Client: The target is the cytochrome c oxidase copper chaperone from Cunninghamellaceae: MTDSVKTTSTHSGELPIGKDGKPLKPCCACPETKKVRDQCIFDKGEEHCQGLIDAHLKCMRDLGFKI

The starting nanobody, numbered sequentially, is: QVKLEESGGGLVQAGGSLRLSCAASGSISSILLMGWFRQAPGKEREFVADIIKLSGTTYYADSVKGRFTIYRDNYKNTVYLQMNSLKPEDTAVYYCNAVRLFDYEQYWGQGTQVTVSS

Folding the sequences together gives this model.
């Protein structure tokens, strides 16, 4: 199960810029940590995926998302 | 749809304490974290503190470390900000914030005024 939602970020800050000069989107950034996070949540529920949830959040913050 | 209701703001003398509360309601099952930002007149909104729902991990802006404590009530999806040793520079509108897990969509309260008199 993939719980991806196509939404524009409502974050008040600016989106970080990718290597191609385009803004990164929260739905699509950090794809490796997102994939394993989403798979874990699908298989076990989010209560059992704390480490993977934290890892994806860390990846997003390291890219500059203001979350 | 997430609704955030803030309370606890007010006027206090320097050195005093206040406790802010933020209750989340609506579609709250997928909230990743809740926290607080503040905005003083003529300044940009700045991060104050947040807490991750599942892990309980907290983070604080350097300007409030040691004086402010964020915590949650596990039963009510309410987040608290205990503000001690308040200074006039803490005067601001304090906004509750929530971030959704999957898309990192953010939700904001309407803000509560904190005024610290010297």
């Amino acid at each position: 199960m993939t719980d991806s939602v196509k939404t524009t970020s409502t974050h008040s800050g600016e989106l970080p810029i990718g290597k191609d000069g385009k803004p990164l989107k929260p739905c699509c950034a950090c794809p490796e940590t997102k994939k394993v996070r989403d798979q874990c949540i699908f298989d076990k529920g989010e209560e059992h995926c704390q480490g993977l949830i934290d890892a994806h959040l860390k990846c997003m913050r390291d890219l500059g998302f203001k979350i | 749809q997430v609704k955030l209701e803030e309370s606890g703001g007010g006027l206090v003398q320097a050195g005093g304490s206040l406790r802010l509360s933020c209750a989340a309601s609506g579609s709250i099952s997928s909230i990743l974290l809740m926290g607080w930002f503040r905005q003083a007149p003529g300044k940009e909104r700045e991060f104050v503190a947040d807490i991750i729902k599942l892990s309980g991990t907290t983070y604080y802006a350097d300007s409030v470390k040691g004086r402010f404590t964020i915590y949650r009530d596990n039963y009510k999806n309410t987040v608290y900000l205990q503000m001690n040793s308040l200074k006039p520079e803490d005067t601001a509108v304090y906004y509750c914030n929530a971030v959704r897990l999957f898309d990192y969509e953010q939700y904001w309260g309407q803000g509560t005024q904190v005024t610290v008199s010297s």

Consultant: All structures and binding changes here are computed predictions, not measurements.

Client: Are L32I, L33I and E105T likely to strengthen binding? Binder L32 rests on target L57, L33 grazes target L57 and R61, and E105 has no steady partner.

Consultant: No, they probably weaken it greatly. No reliable pose emerges, so contacts cannot explain the loss.

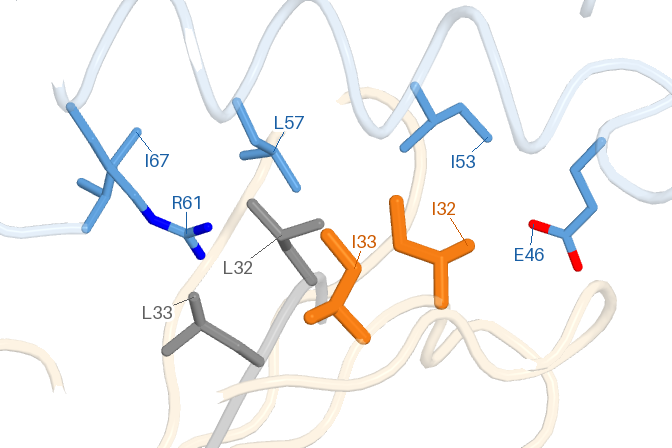
L32I and L33I near target I53, L57 and R61, with old side chains gray, new ones orange and target residues blue. Only one of the repeated predictions is pictured each time, with dashes for its possible hydrogen bonds; the text follows the consensus of the predictions, so the two can differ.

Client: Would you keep or drop L32F, D103L and Q106E? Binder L32 meets target L57, D103 brushes target P26, and Q106 hydrogen-bonds to target K66's backbone.

Consultant: Drop them; predicted binding suffers badly. The pose is uncertain, though glutamate cannot donate glutamine's hydrogen bond.

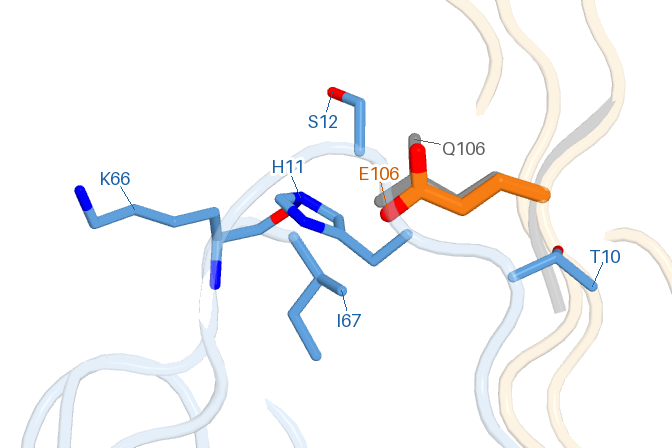
Q106E, overlaid on the template's pose, near target K66 and I67.

Client: Is S30N with L54Y an improvement? Binder S30 has no stable contact, while L54 lies against target E46, E47 and Q50.

Consultant: No, it's predicted to be on par, so the starting design remains the template. In a shifted pose, Y54 contacts target E46 and I53 and makes a backbone hydrogen bond to target Q50, while binder S55 bonds to target D54. These contacts apparently only replace what is lost.

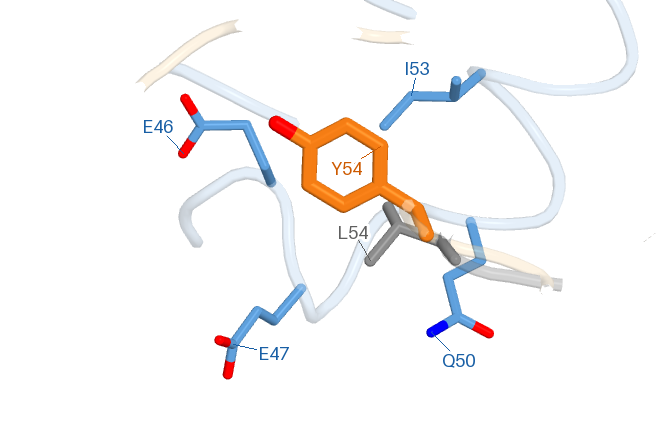
L54Y beside target E46, E47, Q50 and I53.

Client: Are I52V, F102D and Q106L likely to help? Binder I52 touches target L57, F102 touches target I41 and bonds through its backbone to R37, and Q106 bonds to target K66.

Consultant: No, they probably weaken binding. Placement is unclear, but the edits at 52 and 102 remove hydrophobic surface, which may contribute.

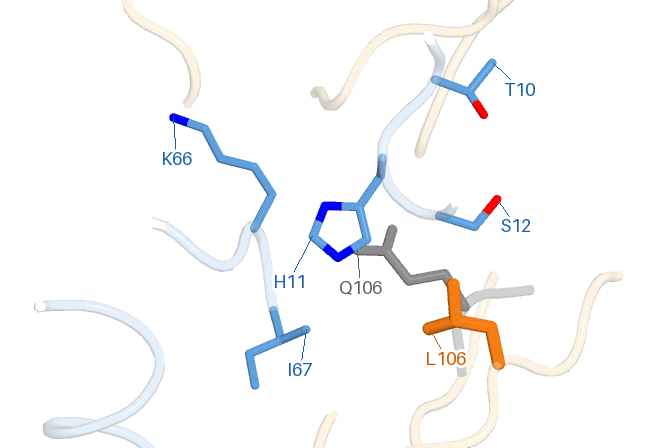
Q106L near target S12, K66 and I67.

Client: Keep or drop L101H, Y104Q and E105D? Binder L101 meets target R37, E46 and I53, Y104 sits against target H56, L57, M60 and I67, and E105 lacks a partner.

Consultant: Drop them; modelled binding falls sharply, with no dependable pose. Polar replacements at 101 and 104 may suit those partly hydrophobic surfaces poorly.

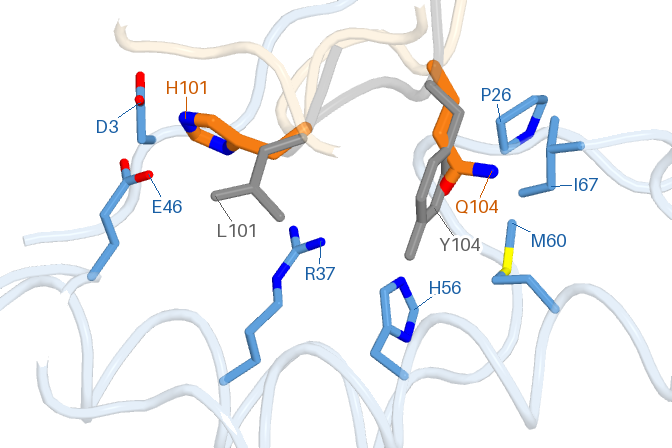
L101H and Y104Q, overlaid on the template's pose, near target R37, E46 and M60.

Client: Do S55Y, D103Y and Y104K improve on the template? Binder S55 touches target Q50, D103 skims target P26, and Y104 covers the target's M60 patch.

Consultant: No, they're a large predicted step backward. No clear pose forms; putting lysine's charge on a hydrophobic patch is one plausible cost.

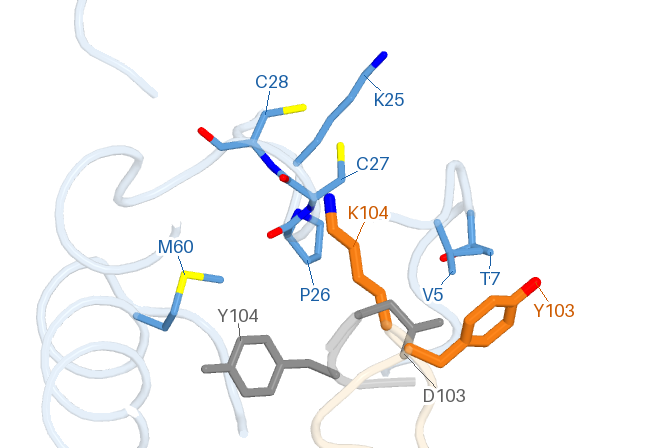
D103Y and Y104K, overlaid on the template's pose, near target P26, C27 and M60.

Client: Might D50Q, L54T and Y104W strengthen binding? Binder D50 forms a salt bridge with target R61, L54 meets target E46, E47 and Q50, and Y104 occupies that same patch.

Consultant: No, they probably weaken it. The geometry is unresolved, but glutamine cannot preserve the salt bridge, and tryptophan may be too bulky.

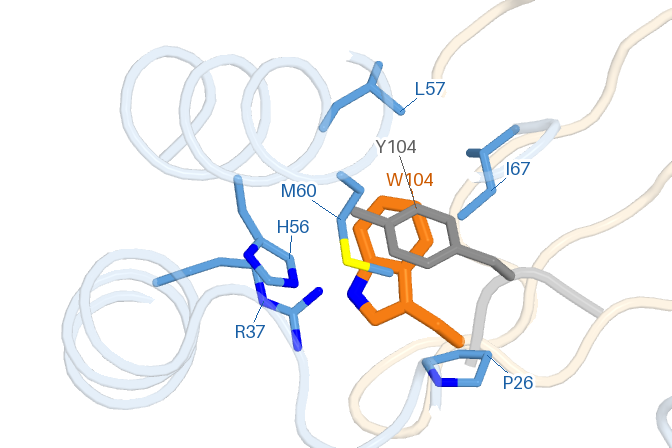
Y104W among target H56, L57, M60 and I67.

Client: Would you keep L33K with F102Y? Binder L33 grazes target L57 and R61, and F102 engages target R37 and I41.

Consultant: Either way; predicted binding hardly shifts, and the template stays. Y102 retains both contacts, suggesting either ring fits here. K33 reaches target I67 but nears positively charged R61, perhaps cancelling any gain.

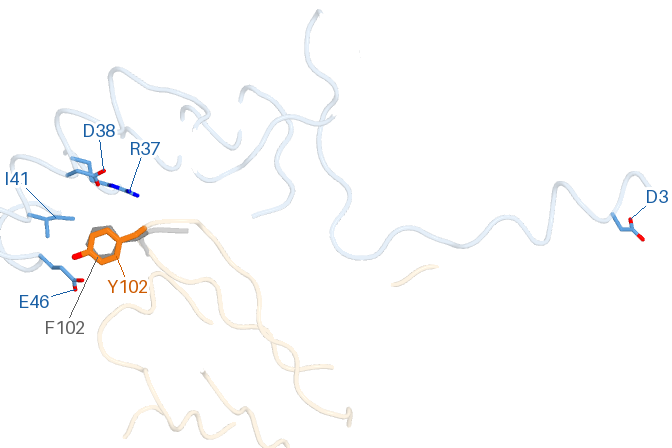
F102Y beside target R37, D38 and I41.

Client: Is the I52N, K53R and Y104F variant an improvement? Binder I52 rests on target L57, K53 has no steady contact, and Y104 covers the target's M60 patch.

Consultant: Yes, a predicted improvement, and it becomes the template. F104 holds the patch and adds target P26, N52 only brushes target D54, and R53 stays unengaged. Binder L32 gains target I53 and binder F47 gains target K66 and I67, while Q106 loses its hydrogen bond. A ring without the hydroxyl may suit the hydrophobic patch better, though no edit is isolated.

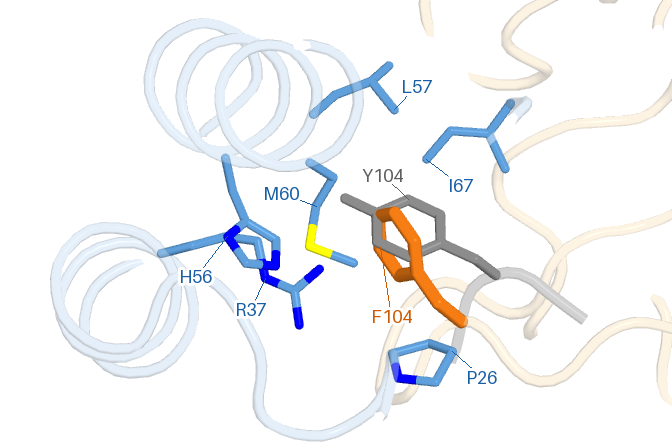
Y104F among target P26, H56, L57, M60 and I67.

Client: Are N52I, L54P and F104L likely to strengthen binding? Binder N52 skims target D54, L54 touches target E46, and F104 spans the target's P26 and M60 patch.

Consultant: No, they probably weaken it severely, leaving no trustworthy pose. Leucine may underfill the patch, and proline may distort CDR2.

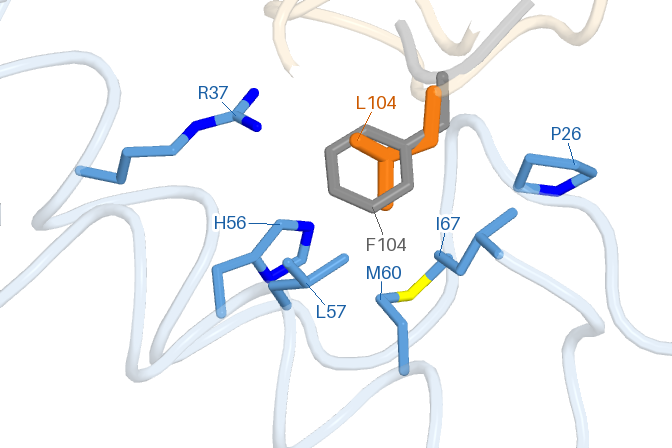
F104L near target P26, L57 and M60.

Client: Keep or drop L33Y, S55L and L101E? Binder L33 now contacts target L57 and I67, S55 grazes target Q50, and L101 meets target E46 and I53, with a backbone bond to R37.

Consultant: Drop them; expected binding suffers heavily. The pose is doubtful, but glutamate at 101 could repel target E46.

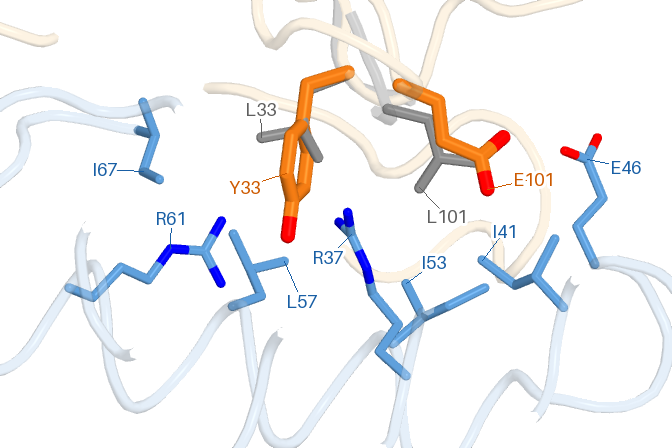
L101E and L33Y, overlaid on the template's pose, near target E46, I53 and L57.

Client: Do F102W, D103T and F104I beat the template? The backbones of binder F102 and D103 bond to target R37 and C27 respectively, and F104 fills the hydrophobic patch.

Consultant: No, they're a major predicted setback, with no settled pose. Losing the flat ring at 104 or enlarging the one at 102 could spoil the fit.

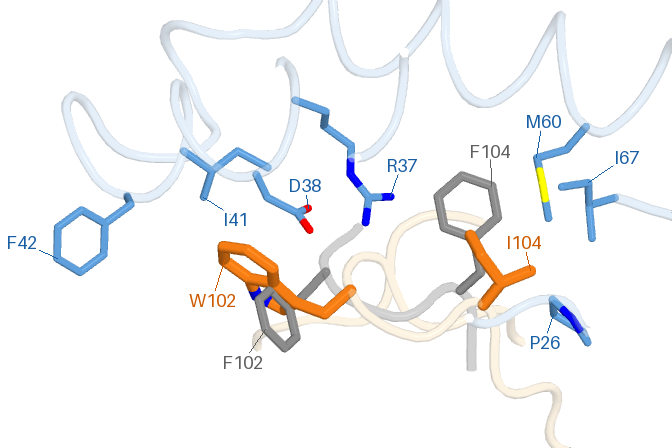
F102W and F104I near target I41, F42 and M60.

Client: Is N52Q with Y59I likely to tighten binding? Binder N52 just reaches target D54, and Y59 leans on target R61 and I67.

Consultant: Yes, likely, and this variant becomes the template. The pose shifts, and Q52 hydrogen-bonds to target Q50 and D54 and touches L57, while I59 only grazes target R61. Binder F102 gains a backbone bond to target K34, though binder L32 and L101 leave target I53. Glutamine's extra reach may help, but Y59I could also contribute.

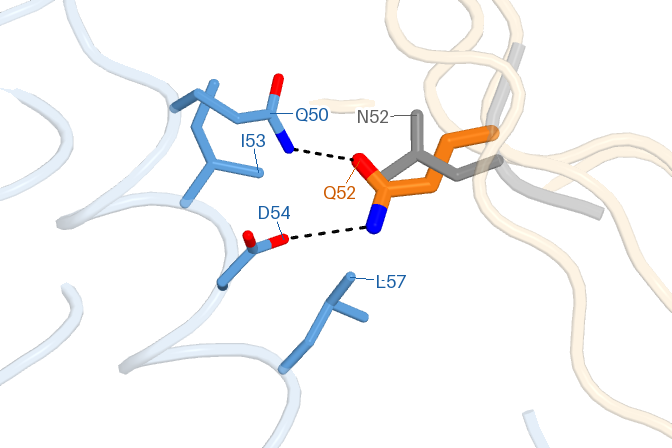
N52Q beside target Q50, D54 and L57.

Client: Would you keep I59K with Q106F? Binder I59 and Q106 lightly touch target R61 and I67 respectively.

Consultant: Drop them; predicted binding suffers. In a shifted pose, F106 contacts target T10, H11 and I67, and K59 lies against target R61. Binder S55 gains target Q50, but binder L32 loses target L57. That loss and the neighboring positive charges may outweigh the added contacts.

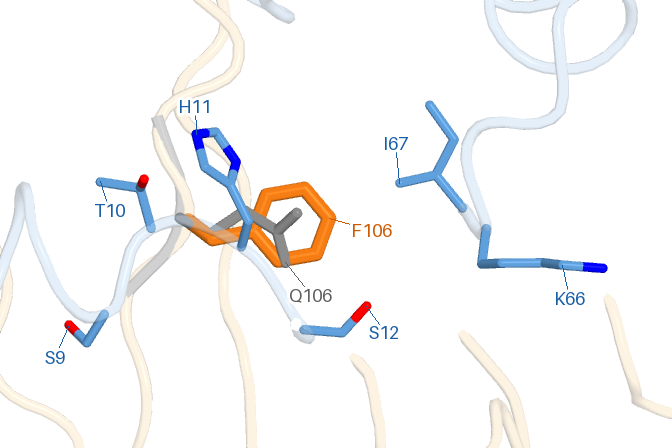
Q106F near target T10, H11 and I67, with the old binder overlaid on the new pose.

Client: Is D50G with L101Y an improvement? Binder D50 pairs with target R61, and L101 contacts target I41 and E46, with a backbone bond to R37.

Consultant: No, it's predicted to be far worse. The pose is unreliable, but glycine removes the salt bridge, and tyrosine may crowd the leucine's site.

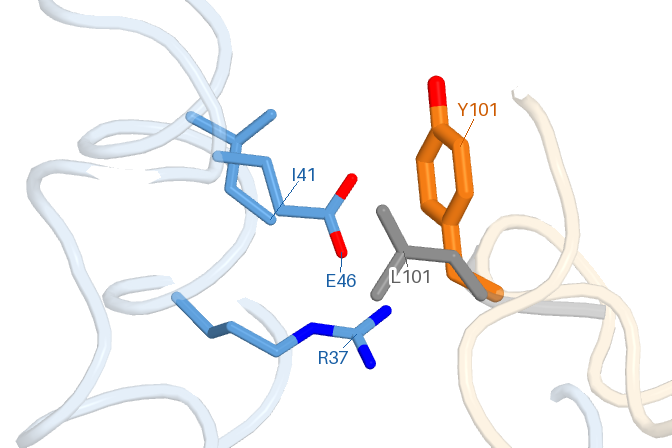
L101Y, overlaid on the template's pose, near target R37, I41 and E46.

Client: Are M34L, D103T and Y107L likely to strengthen binding? Binder D103 touches target C27, their backbones hydrogen-bonded, while M34 and Y107 have no steady partners.

Consultant: Yes, likely, so all three enter the template. T103 keeps the backbone bond, which needs no particular side chain. Binder F102 gains target F42 and loses its bond to target R37. The contacts don't clearly explain the gain.

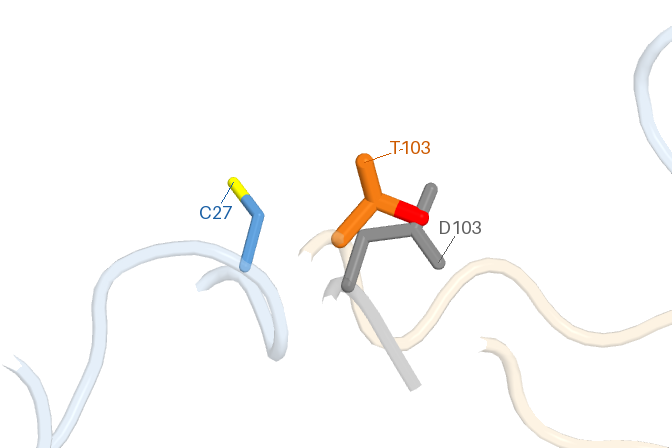
D103T beside target C27.

Client: Keep or drop R53Y, S55T and F102Y? Binder R53 now forms a salt bridge with target E46, S55 brushes target Q50, and F102 meets target D38, I41 and F42, with a backbone bond to K34.

Consultant: Drop them; computed binding falls steeply, without a convincing pose. The lost salt bridge is a plausible cause, since F102Y appears tolerated in an earlier variant, albeit in different surroundings.

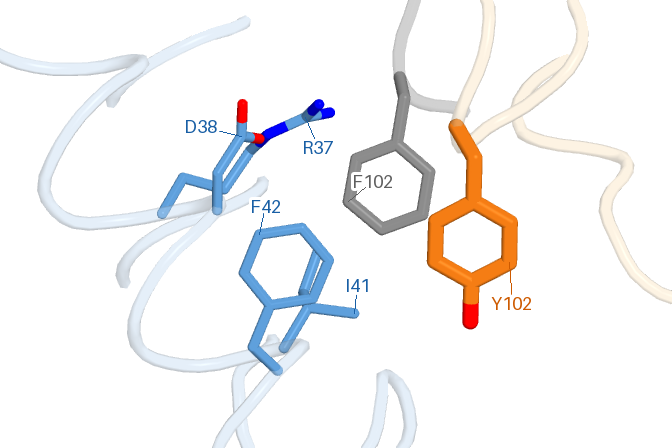
F102Y, overlaid on the template's pose, near target D38, I41 and F42.

Client: Which design is best overall?

Consultant: The one carrying M34L, I52Q, K53R, Y59I, D103T, Y104F and Y107L. It is predicted to bind far better than the start, with moderate confidence in its interface: QVKLEESGGGLVQAGGSLRLSCAASGSISSILLLGWFRQAPGKEREFVADIQRLSGTTIYADSVKGRFTIYRDNYKNTVYLQMNSLKPEDTAVYYCNAVRLFTFEQLWGQGTQVTVSS

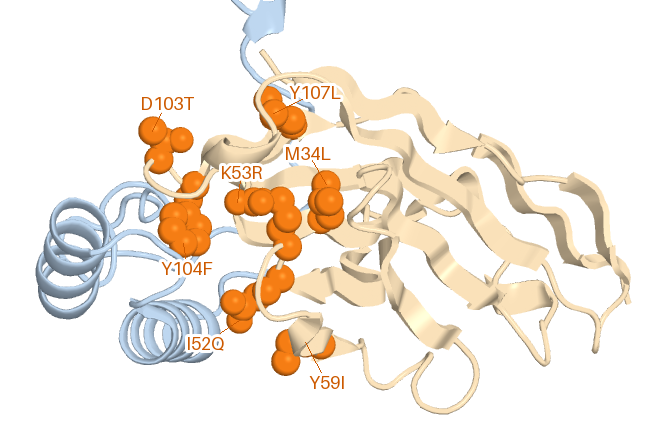
The final complex, with the target pale blue, the binder pale orange and changed side chains as orange spheres.

Client: What does this target want from a binder?

Consultant: The predictions favor a hydrophobic CDR3: phenylalanine at 104 against target P26, H56, L57, M60 and I67, leucine at 101 by target I41, and phenylalanine at 102 by target I41 and F42. The backbones of 101, 102 and 103 bond to target R37, K34 and C27 respectively. Binder leucines 32 and 33 cover target L57, and framework F37 and F47 meet target K66.

In CDR2, they favor matched polar partners: aspartate at 50 for target R61, glutamine at 52 for target D54, and arginine at 53 for target E46.

They disfavor removing those salt bridges, placing like charges together, replacing L32 or L101, and putting polar, aliphatic or oversized residues at 104. Because every variant combines edits, each single-position preference remains an inference.